Mutating a helical minibinder against a YdhG-like domain protein

Target, a YdhG-like domain-containing protein from Micrococcales: MSPTKKRTSTRSSEVLSDAEKAAMKETVAERRARAKGAKAEDDVAAVLAAIAKMADDDRALCARLHEVITGAAPDLAPRTWYGMPAYAKDGKVLLAVKNSGKFGMRYTSLEFQDVARLDDGSMWPVSWAVQELTTAGEKQVADLVRRAVG

Starting binder, 80 residues: SREAERRIRRRYEQLIADITADFVRFAQMLLREMARQEDATLEEARARVQAVVDILQPVIRQLRRENREEVREQRRRDRQ

The two are predicted to dock like this:
């Protein structure tokens, strides 16, 4: 028996939520498939399947984001990352779409990663909260994605 | 062949490295989220990181077993 049966009062008896455990299992499955030679078509299908499984609001938003991102930067490779839509450049995730329902967030977020070339002076934003996409918002996302690819 | 065995080992080594990096990145995200909370404690942070490690360890052990099994199978094929 462990020397301490630790304090679990905040999270039932589990330190990690079911969603957090699932995300880790998803990344293992994603990595194993890629190591076995999963093709680009398989990765795209996985992204579309992940979007299709989302609740209605998330699904509509993420489907539209997928179209805007891939239209702006067709050379990005769609793939799932922790079971969420992501878009990779040269094998590294450049942008991830963290849908609001995945971890119970108030909004969907666009999360640009270290490889994104969004440098602008001495400071610049790297993530955006998205409640909905207006025509102006779609243009903003497309411009951001084009800049991020470099 | 020895080339085939090296290819198998390298593939598994890379897979283990990639999965480990994903788990480290996930633990970092958890810690950043906790740092925003007023009542987060060091004990809670340690527990969450340990839980991530506890999930990772058996995955790595299984991949290492698969690596050994695949190399042994390749050796059997090479002897025929």
């Amino acid at each position: 028996m462990s020397p301490t049966k630790k304090r679990t009062s905040t999270r039932s008896s589990e330190v990690l939520s079911d969603a957090e455990k699932a995300a880790m299992k998803e990344t293992v499955a994603e990595r194993r498939a890629r190591a076995k030679g999963a093709k680009a078509e398989d990765d795209v299908a996985a992204v579309l399947a992940a979007i299709a499984k989302m609740a209605d609001d998330d699904r509509a938003l993420c489907a539209r984001l997928h179209e805007v991102i891939t239209g702006a930067a067709p050379d990005l490779a769609p793939r799932t990352w922790y079971g969420m839509p992501a878009y990779a450049k040269d094998g590294k995730v450049l942008l991830a779409v963290k849908n609001s329902g995945k971890f119970g967030m108030r909004y969907t977020s666009l999360e640009f990663q270290d490889v994104a070339r969004l440098d602008d002076g001495s400071m610049w934003p790297v993530s955006w909260a998205v409640q909905e996409l207006t025509t102006a918002g779609e243009k903003q996302v497309a411009d951001l994605v084009r800049r991020a690819v470099g | 062949s020895r080339e085939a065995e090296r290819r198998i080992r390298r593939r598994y080594e890379q897979l283990i490295a990639d999965i480990t990096a994903d788990f480290v990145r996930f633990a970092q995200m958890l810690l950043r989220e906790m740092a925003r909370q007023e009542d987060a404690t060091l004990e809670e942070a340690r527990a969450r990181v340990q839980a991530v490690v506890d999930i990772l360890q058996p995955v790595i052990r299984q991949l290492r077993r698969e690596n050994r099994e695949e190399v042994r199978e390749q050796r059997r094929r090479d002897r025929q």

The site centered on a target helix presenting acidic Glu20, a largely nonpolar stretch of Ala23, Met24, Thr27 and Val28, and basic Arg31 and Arg32. The binder's two helices lay against it, the first also reaching target Trp81 and Tyr82, the second target Val15 and Leu16. All structures and binding outcomes here were predicted by computation, and none was measured. Each variant was made from the best design so far, the working design, and compared with it.

1. Glu66→Trp replaced a second-helix residue that formed a salt bridge with target Arg32. Predicted affinity fell, and the starting design was retained. The tryptophan rested against Arg32, but that contact apparently did not repay the loss of the charge pair.

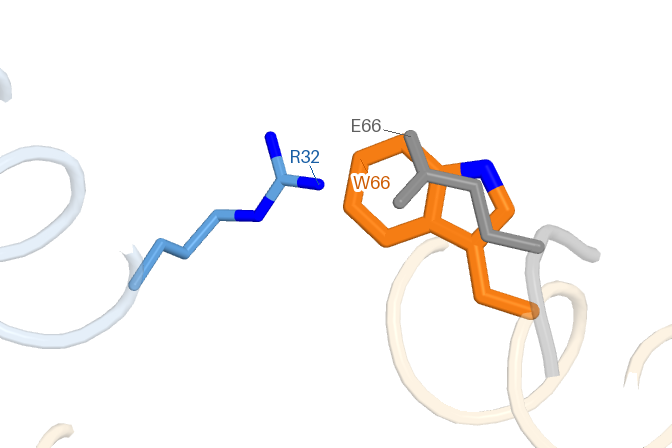
Binder Glu66→Trp beside target Arg32, with the old side chain gray, the new one orange and the target blue. Only one of the repeated predictions is pictured each time, with dashes for its possible hydrogen bonds; the description keeps to bonds found in a majority of the models.

2. Asp22→Val/Arg25→Phe altered the first helix. Asp22 had hydrogen-bonded to target Thr27 and Tyr82 and paired with Arg31, while Arg25 lay against target Trp81. Predicted binding was much weaker, and the binder could not be placed reliably. Valine cannot sustain those polar interactions, a plausible cause, although the phenylalanine may have contributed.

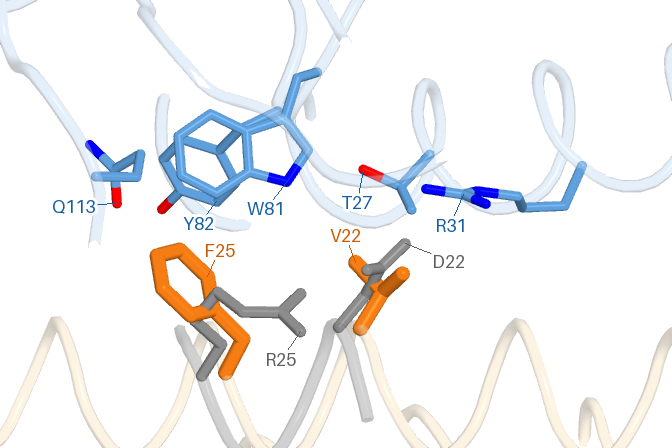
Asp22→Val/Arg25→Phe with target Thr27, Arg31, Trp81 and Tyr82.

3. Leu15→Val/Phe26→Tyr changed a leucine touching target Arg31, Arg32 and Ala35, and a ring seated among target Glu20, Ala23, Met24 and Tyr82. The predicted effect was strongly negative. No dependable complex emerged, so the cost of shortening the leucine could not be separated from that of adding a hydroxyl to a closely surrounded ring.

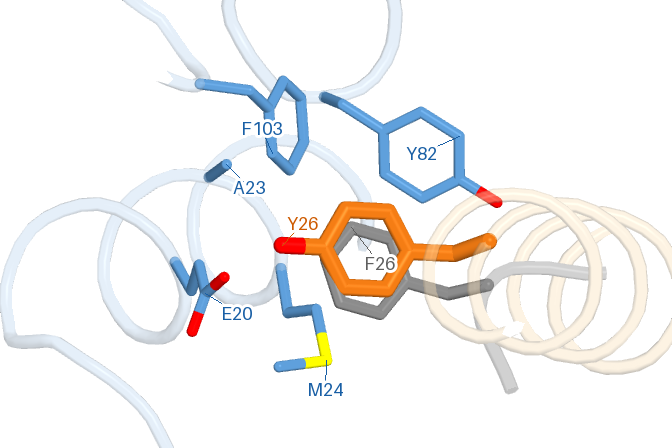
Phe26→Tyr among target Glu20, Ala23, Met24, Tyr82 and Phe103.

4. In Ala4→Glu/Leu30→Arg, the alanine had no persistent target contact and the leucine leaned on target Glu20. Predicted affinity rose, and this became the working design. Arg30 kept the packing and added a salt bridge to Glu20, while Glu4 stayed off the interface and binder Arg48 lost its hydrogen bond to the target Val15 backbone. Pairing a positive charge with the carboxylate was the likeliest benefit, though it was not tested alone.

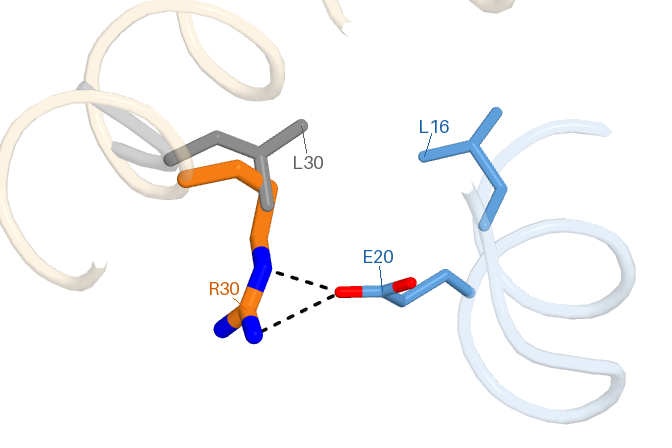
Leu30→Arg near target Leu16 and Glu20.

5. Ile19→Trp/Asp22→Val replaced an isoleucine packed against target Val28 and Arg31, along with the aspartate, whose polar partners now included target Trp81. Predicted affinity was far lower, and the binding geometry was uncertain. The bulky indole may have crowded the target helix, the loss of hydrogen bonding at position 22 may have loosened the interface, or both.

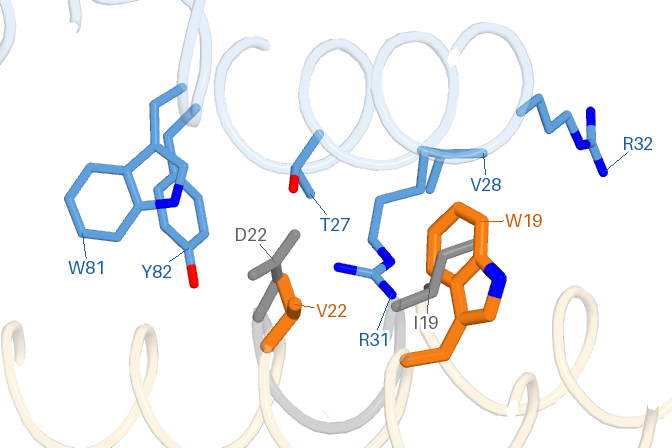
Ile19→Trp/Asp22→Val with target Thr27, Val28, Arg31, Trp81 and Tyr82.

6. Glu44→Asp/Ala51→Ile modified the second helix, where Glu44 had no regular partner and Ala51 touched target Leu16. The pair was computed to be highly unfavorable. Ile51 contacted target Ser13 and Leu16, Asp44 remained unengaged, and binder Asp22 lost its hydrogen bond to Trp81. Isoleucine may have been too large here, but an effect of aspartate, a poor helix former, could not be excluded.

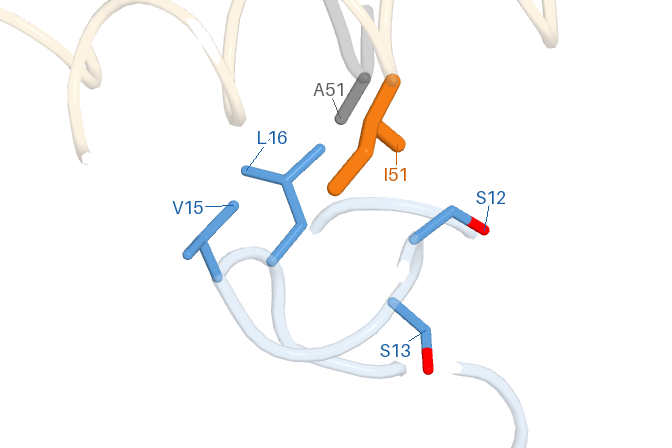
Ala51→Ile beside target Ser12, Ser13, Val15 and Leu16.

7. Glu38→Val changed a residue in the binder's connecting loop that had no lasting contact with the target. Predicted binding was weaker. Valine made no such contact either. Elsewhere, binder Glu33 gained a salt bridge to target Lys98 and binder Asp22 lost its bond to Trp81, shifts that did not clearly explain the result.

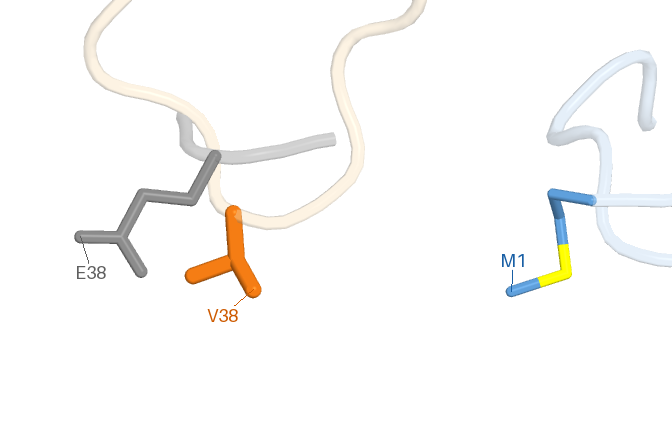
Glu38→Val, drawn with target Met1.

8. Ile19→Lys put a charge in place of the side chain covering target Val28 and Arg31. Predicted affinity fell sharply, leaving no trustworthy placement of the binder. This single mutation showed the position's sensitivity: lysine probably packed poorly on the valine while bringing positive charge close to the arginine.

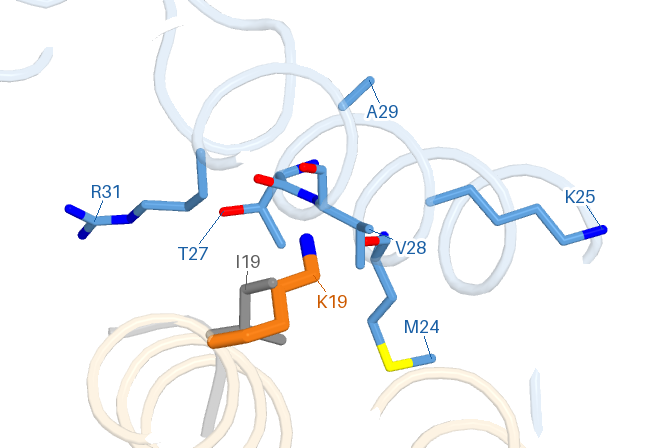
The Ile19→Lys variant laid onto the earlier design's pose, with target Met24, Thr27, Val28 and Arg31.

9. Arg25→Glu/Arg46→Pro removed two binder arginines. Arg25 had rested on target Trp81, close to the like charge of Arg31, and Arg46 had no stable target contact. The predicted effect was positive, and both mutations were carried forward. Glu25 hydrogen-bonded to target Tyr82, while Pro46 stayed out of contact. Binder Glu33 paired with target Lys98 and binder Arg48 regained its bond to the Val15 backbone, although Asp22 lost its bond to Trp81. Relief of repulsion near Arg31 plausibly helped, but proline might also have adjusted the second helix.

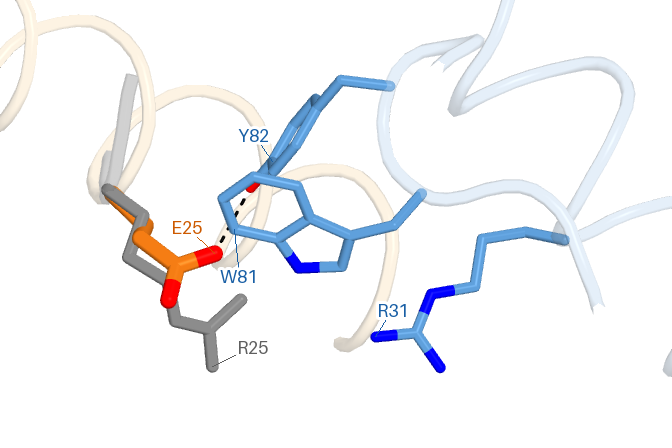
Arg25→Glu with target Arg31, Trp81 and Tyr82.

10. Met29→Gln/Ala47→Leu replaced a methionine that grazed target Trp81 and Lys98 and an alanine lying against target Val15. Predicted affinity was lower. Gln29 brushed only Lys98, and Leu47 still met Val15. The larger side chain found no new partner, but these modest differences left the cause unclear.

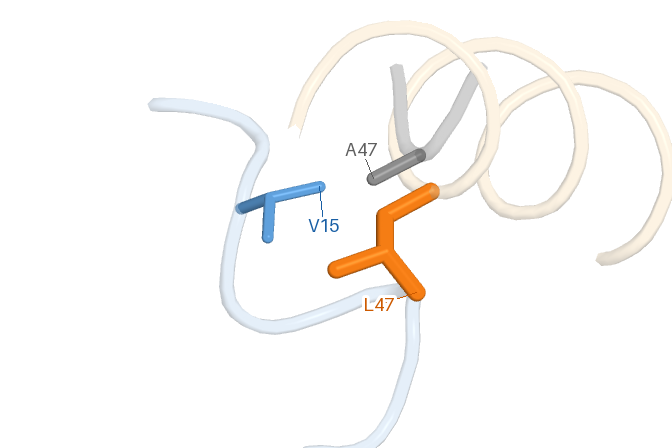
Ala47→Leu next to target Val15.

11. Asp22→Leu/Phe23→Ile changed the polar link to target Thr27, Arg31 and Tyr82, together with the ring spanning target Met24, Thr27 and Val28. Predicted binding was far weaker. The binder shifted: Leu22 touched Thr27 and Arg31 without polar bonds, and Ile23 had no consistent contact. Binder Asp18 let go of Arg31, Phe26 traded Glu20 for Thr27, and Ile55 reached target Lys21. Losing hydrogen bonds and aromatic packing together probably unseated the center of the interface.

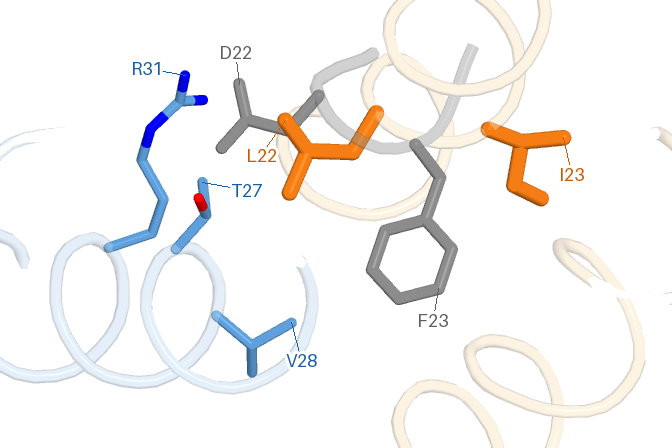
Asp22→Leu/Phe23→Ile near target Thr27, Val28 and Arg31, with the old binder laid onto the new pose.

12. Ala47→Tyr/Arg48→Gln replaced neighbors that both lay on target Val15, with Arg48 also bonding to its backbone and pairing with target Glu20. This was computed to be strongly unfavorable. Both new residues only skimmed Val15. The first helix's contacts changed too: among other shifts, Glu25 exchanged its Tyr82 hydrogen bond for packing on Trp81, and Arg30 left target Phe103. Loss of the arginine anchor, the bulk of tyrosine, or both could have been responsible.

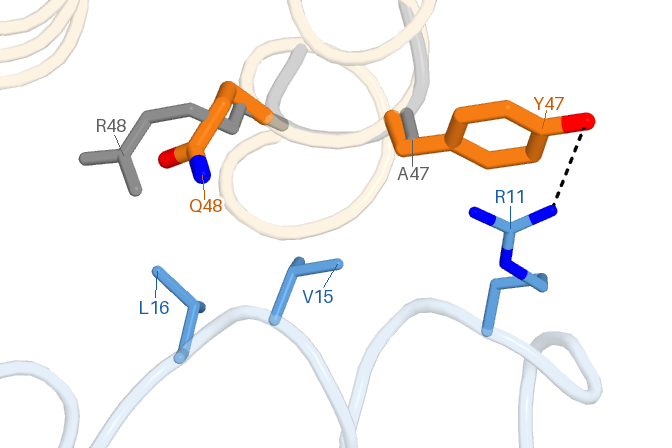
Ala47→Tyr/Arg48→Gln near target Arg11, Val15 and Leu16, with the old binder superimposed on the new pose.

13. Asp22→Ser shortened and neutralized the residue that hydrogen-bonded to target Thr27 and Tyr82 and formed a salt bridge with Arg31. Predicted affinity was higher, and the serine joined the working design. It preserved the Thr27 bond and the backbone hydrogen bond with Tyr82, and now hydrogen-bonded to Arg31. Binder Glu25 gained packing on Tyr82, while binder Asp18 lost its packing and salt bridge with Arg31. A compact hydrogen-bonding group thus seemed to matter more here than negative charge.

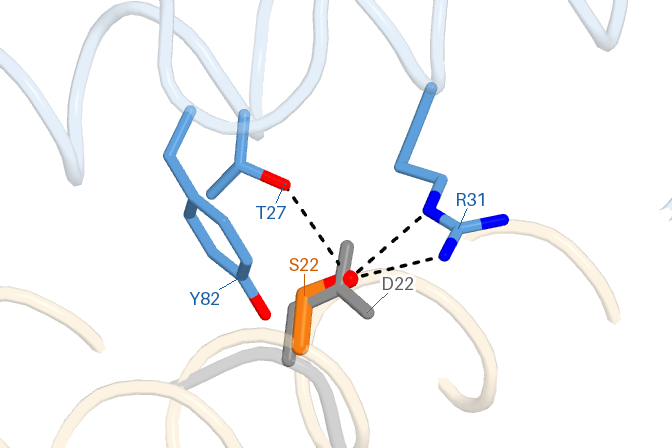
Asp22→Ser among target Thr27, Arg31 and Tyr82.

14. Leu15→Phe/Arg30→Glu enlarged the residue lying along target Arg31 and Arg32 and reversed the charge of the one that paired with target Glu20 and touched Phe103. Predicted affinity fell steeply, and no reliable binding mode was found. Repulsion between Glu30 and target Glu20 was a reasonable suspect, though the new ring may also have fitted badly.

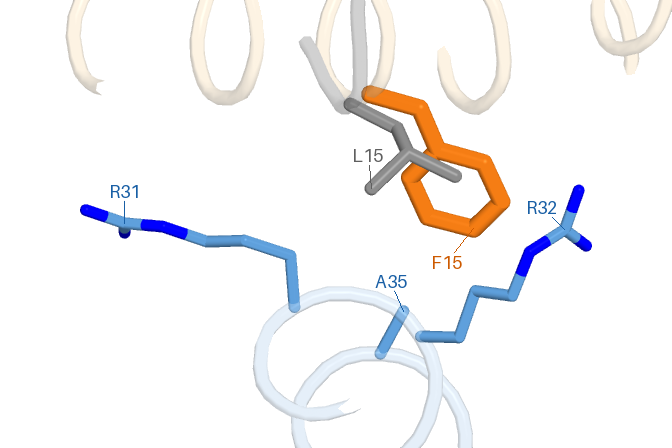
Leu15→Phe beside target Arg31, Arg32 and Ala35.

15. In Phe26→His/Arg36→Leu, the phenylalanine had contacted target Glu20, Ala23, Met24, Tyr82 and Phe103, whereas the arginine had no steady partner. The predicted effect was large and negative, with the complex too uncertain to assign contacts. Smaller, more polar histidine probably suited this mostly hydrophobic pocket poorly, although its effect was not isolated.

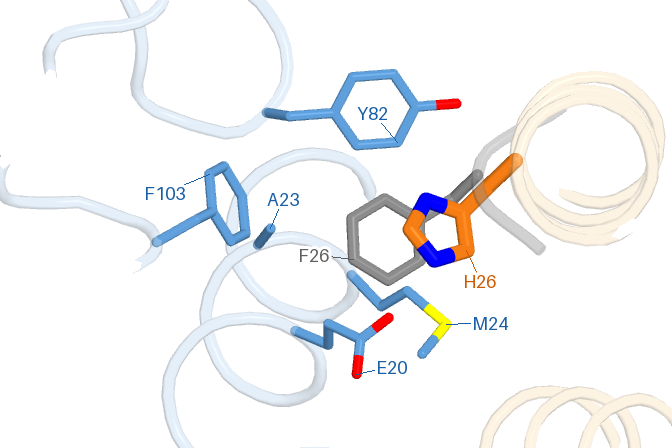
Phe26→His with target Glu20, Ala23, Met24, Tyr82 and Phe103.

16. Gln37→Glu/Arg61→Ala changed a glutamine resting on target Met105 and a second-helix arginine outside the interface. Predicted affinity was essentially unchanged, and the working design stood. Glu37 made only glancing contact with Met105 and Ala61 remained unengaged, suggesting that this peripheral packing contributed little.

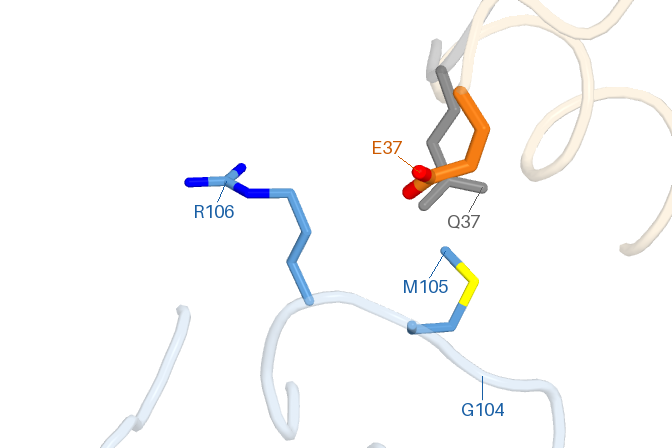
Gln37→Glu near target Gly104, Met105 and Arg106.

17. Glu25→Thr/Arg30→Ile replaced the glutamate bonded to target Tyr82 and the arginine engaging target Glu20 and Phe103. Predicted binding was weaker. Thr25 scarcely reached Tyr82, and Ile30 only brushed Leu16 and Glu20. Binder Met29 settled against Tyr82, but Glu33 lost its salt bridge to Lys98 and Ala47 its packing on Val15. The shorter, branched side chains probably lacked the reach and charge to maintain the polar links.

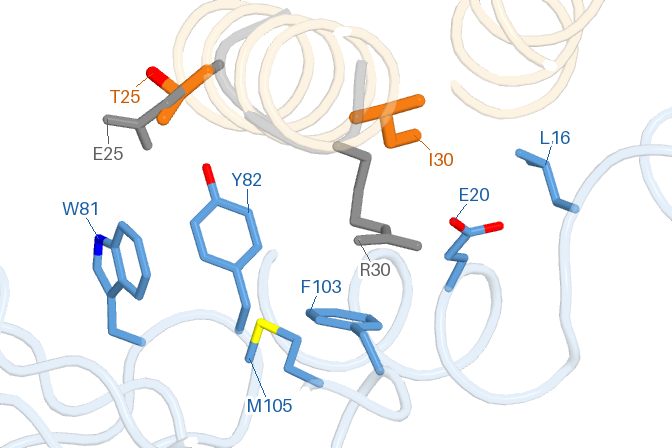
Glu25→Thr/Arg30→Ile with target Leu16, Glu20, Trp81, Tyr82 and Phe103.

18. Glu38→Pro/Ile55→Thr altered the noncontacting loop residue and an isoleucine lying on target Met24. The predicted effect was about neutral, and neither mutation was kept. Thr55 still met Met24, and Pro38 stayed clear of the target. Threonine's similar branching may have preserved enough of the packing.

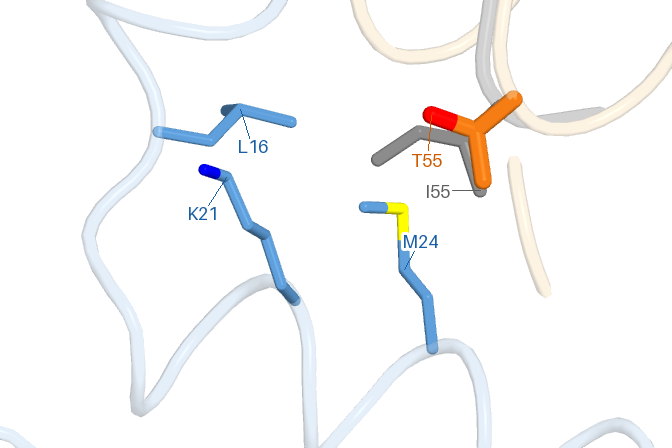
Ile55→Thr beside target Leu16, Lys21 and Met24.

19. Arg11→Met/Ala51→Val changed a binder arginine that just reached target Ala35 and the alanine against target Ser12 and Leu16. Predicted affinity held roughly level, so the variant was not adopted. Met11 packed against Ala35, Val51 against Val15 and Leu16, and binder Arg48 gained contact with Leu16. The added packing brought no evident benefit, though position 51 appeared to tolerate modest enlargement.

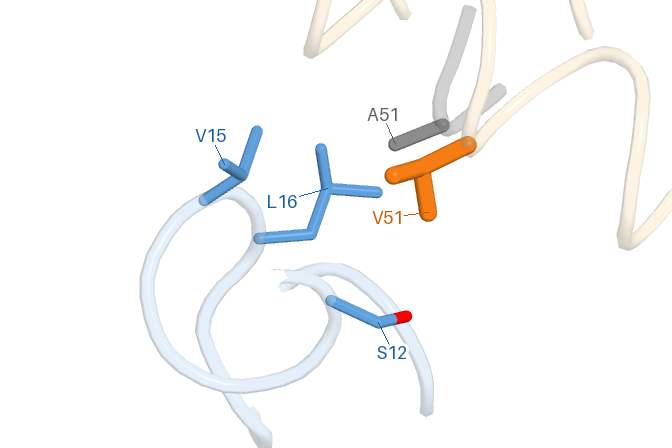
Ala51→Val with target Ser12, Val15 and Leu16.

The best design was variant 13, carrying Ala4→Glu/Asp22→Ser/Arg25→Glu/Leu30→Arg/Arg46→Pro. Its predicted binding was much stronger than that of the starting binder, and its interface was modelled with confidence.

Final binder: SREEERRIRRRYEQLIADITASFVEFAQMRLREMARQEDATLEEAPARVQAVVDILQPVIRQLRRENREEVREQRRRDRQ

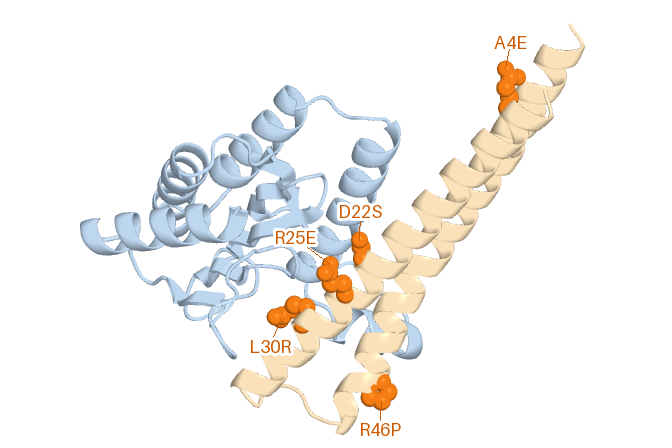
The whole final complex, with the target pale blue, the binder pale orange and the side chains that differ from the start as orange spheres.

The predictions favored a hydrophobic face along the target helix. Binder Leu15 and Ile19 supplied aliphatic packing around target Val28, Arg31 and Arg32, while the rings of Phe23 and Phe26 covered Met24 and its neighbors, with Phe26 extending to Tyr82 and Phe103. On the second helix, Val52, Ile55 and Val59 backed this face, and small residues at 47 and 51 fitted against target Val15 and Leu16.

Around that core, they favored matched polar groups: a small hydrogen-bonding serine at binder position 22 for target Thr27, Arg31 and Tyr82, glutamate at 25 for Tyr82, arginines at 30 and 48 for Glu20, and glutamate at 66 for Arg32. Binder Glu33 added a charge pair with target Lys98. Only the preferences at 19, 22 and 66 among these positions were tested by single mutations, so the others were less certain.

The predictions argued against lysine at binder position 19 and against trading the salt bridge at 66 for aromatic bulk. With the caution due to paired mutations, they also disfavored nonpolar residues at 22, replacement of either central phenylalanine, removal of the positive charges facing target Glu20, and bulky side chains at 19, 47 or 51.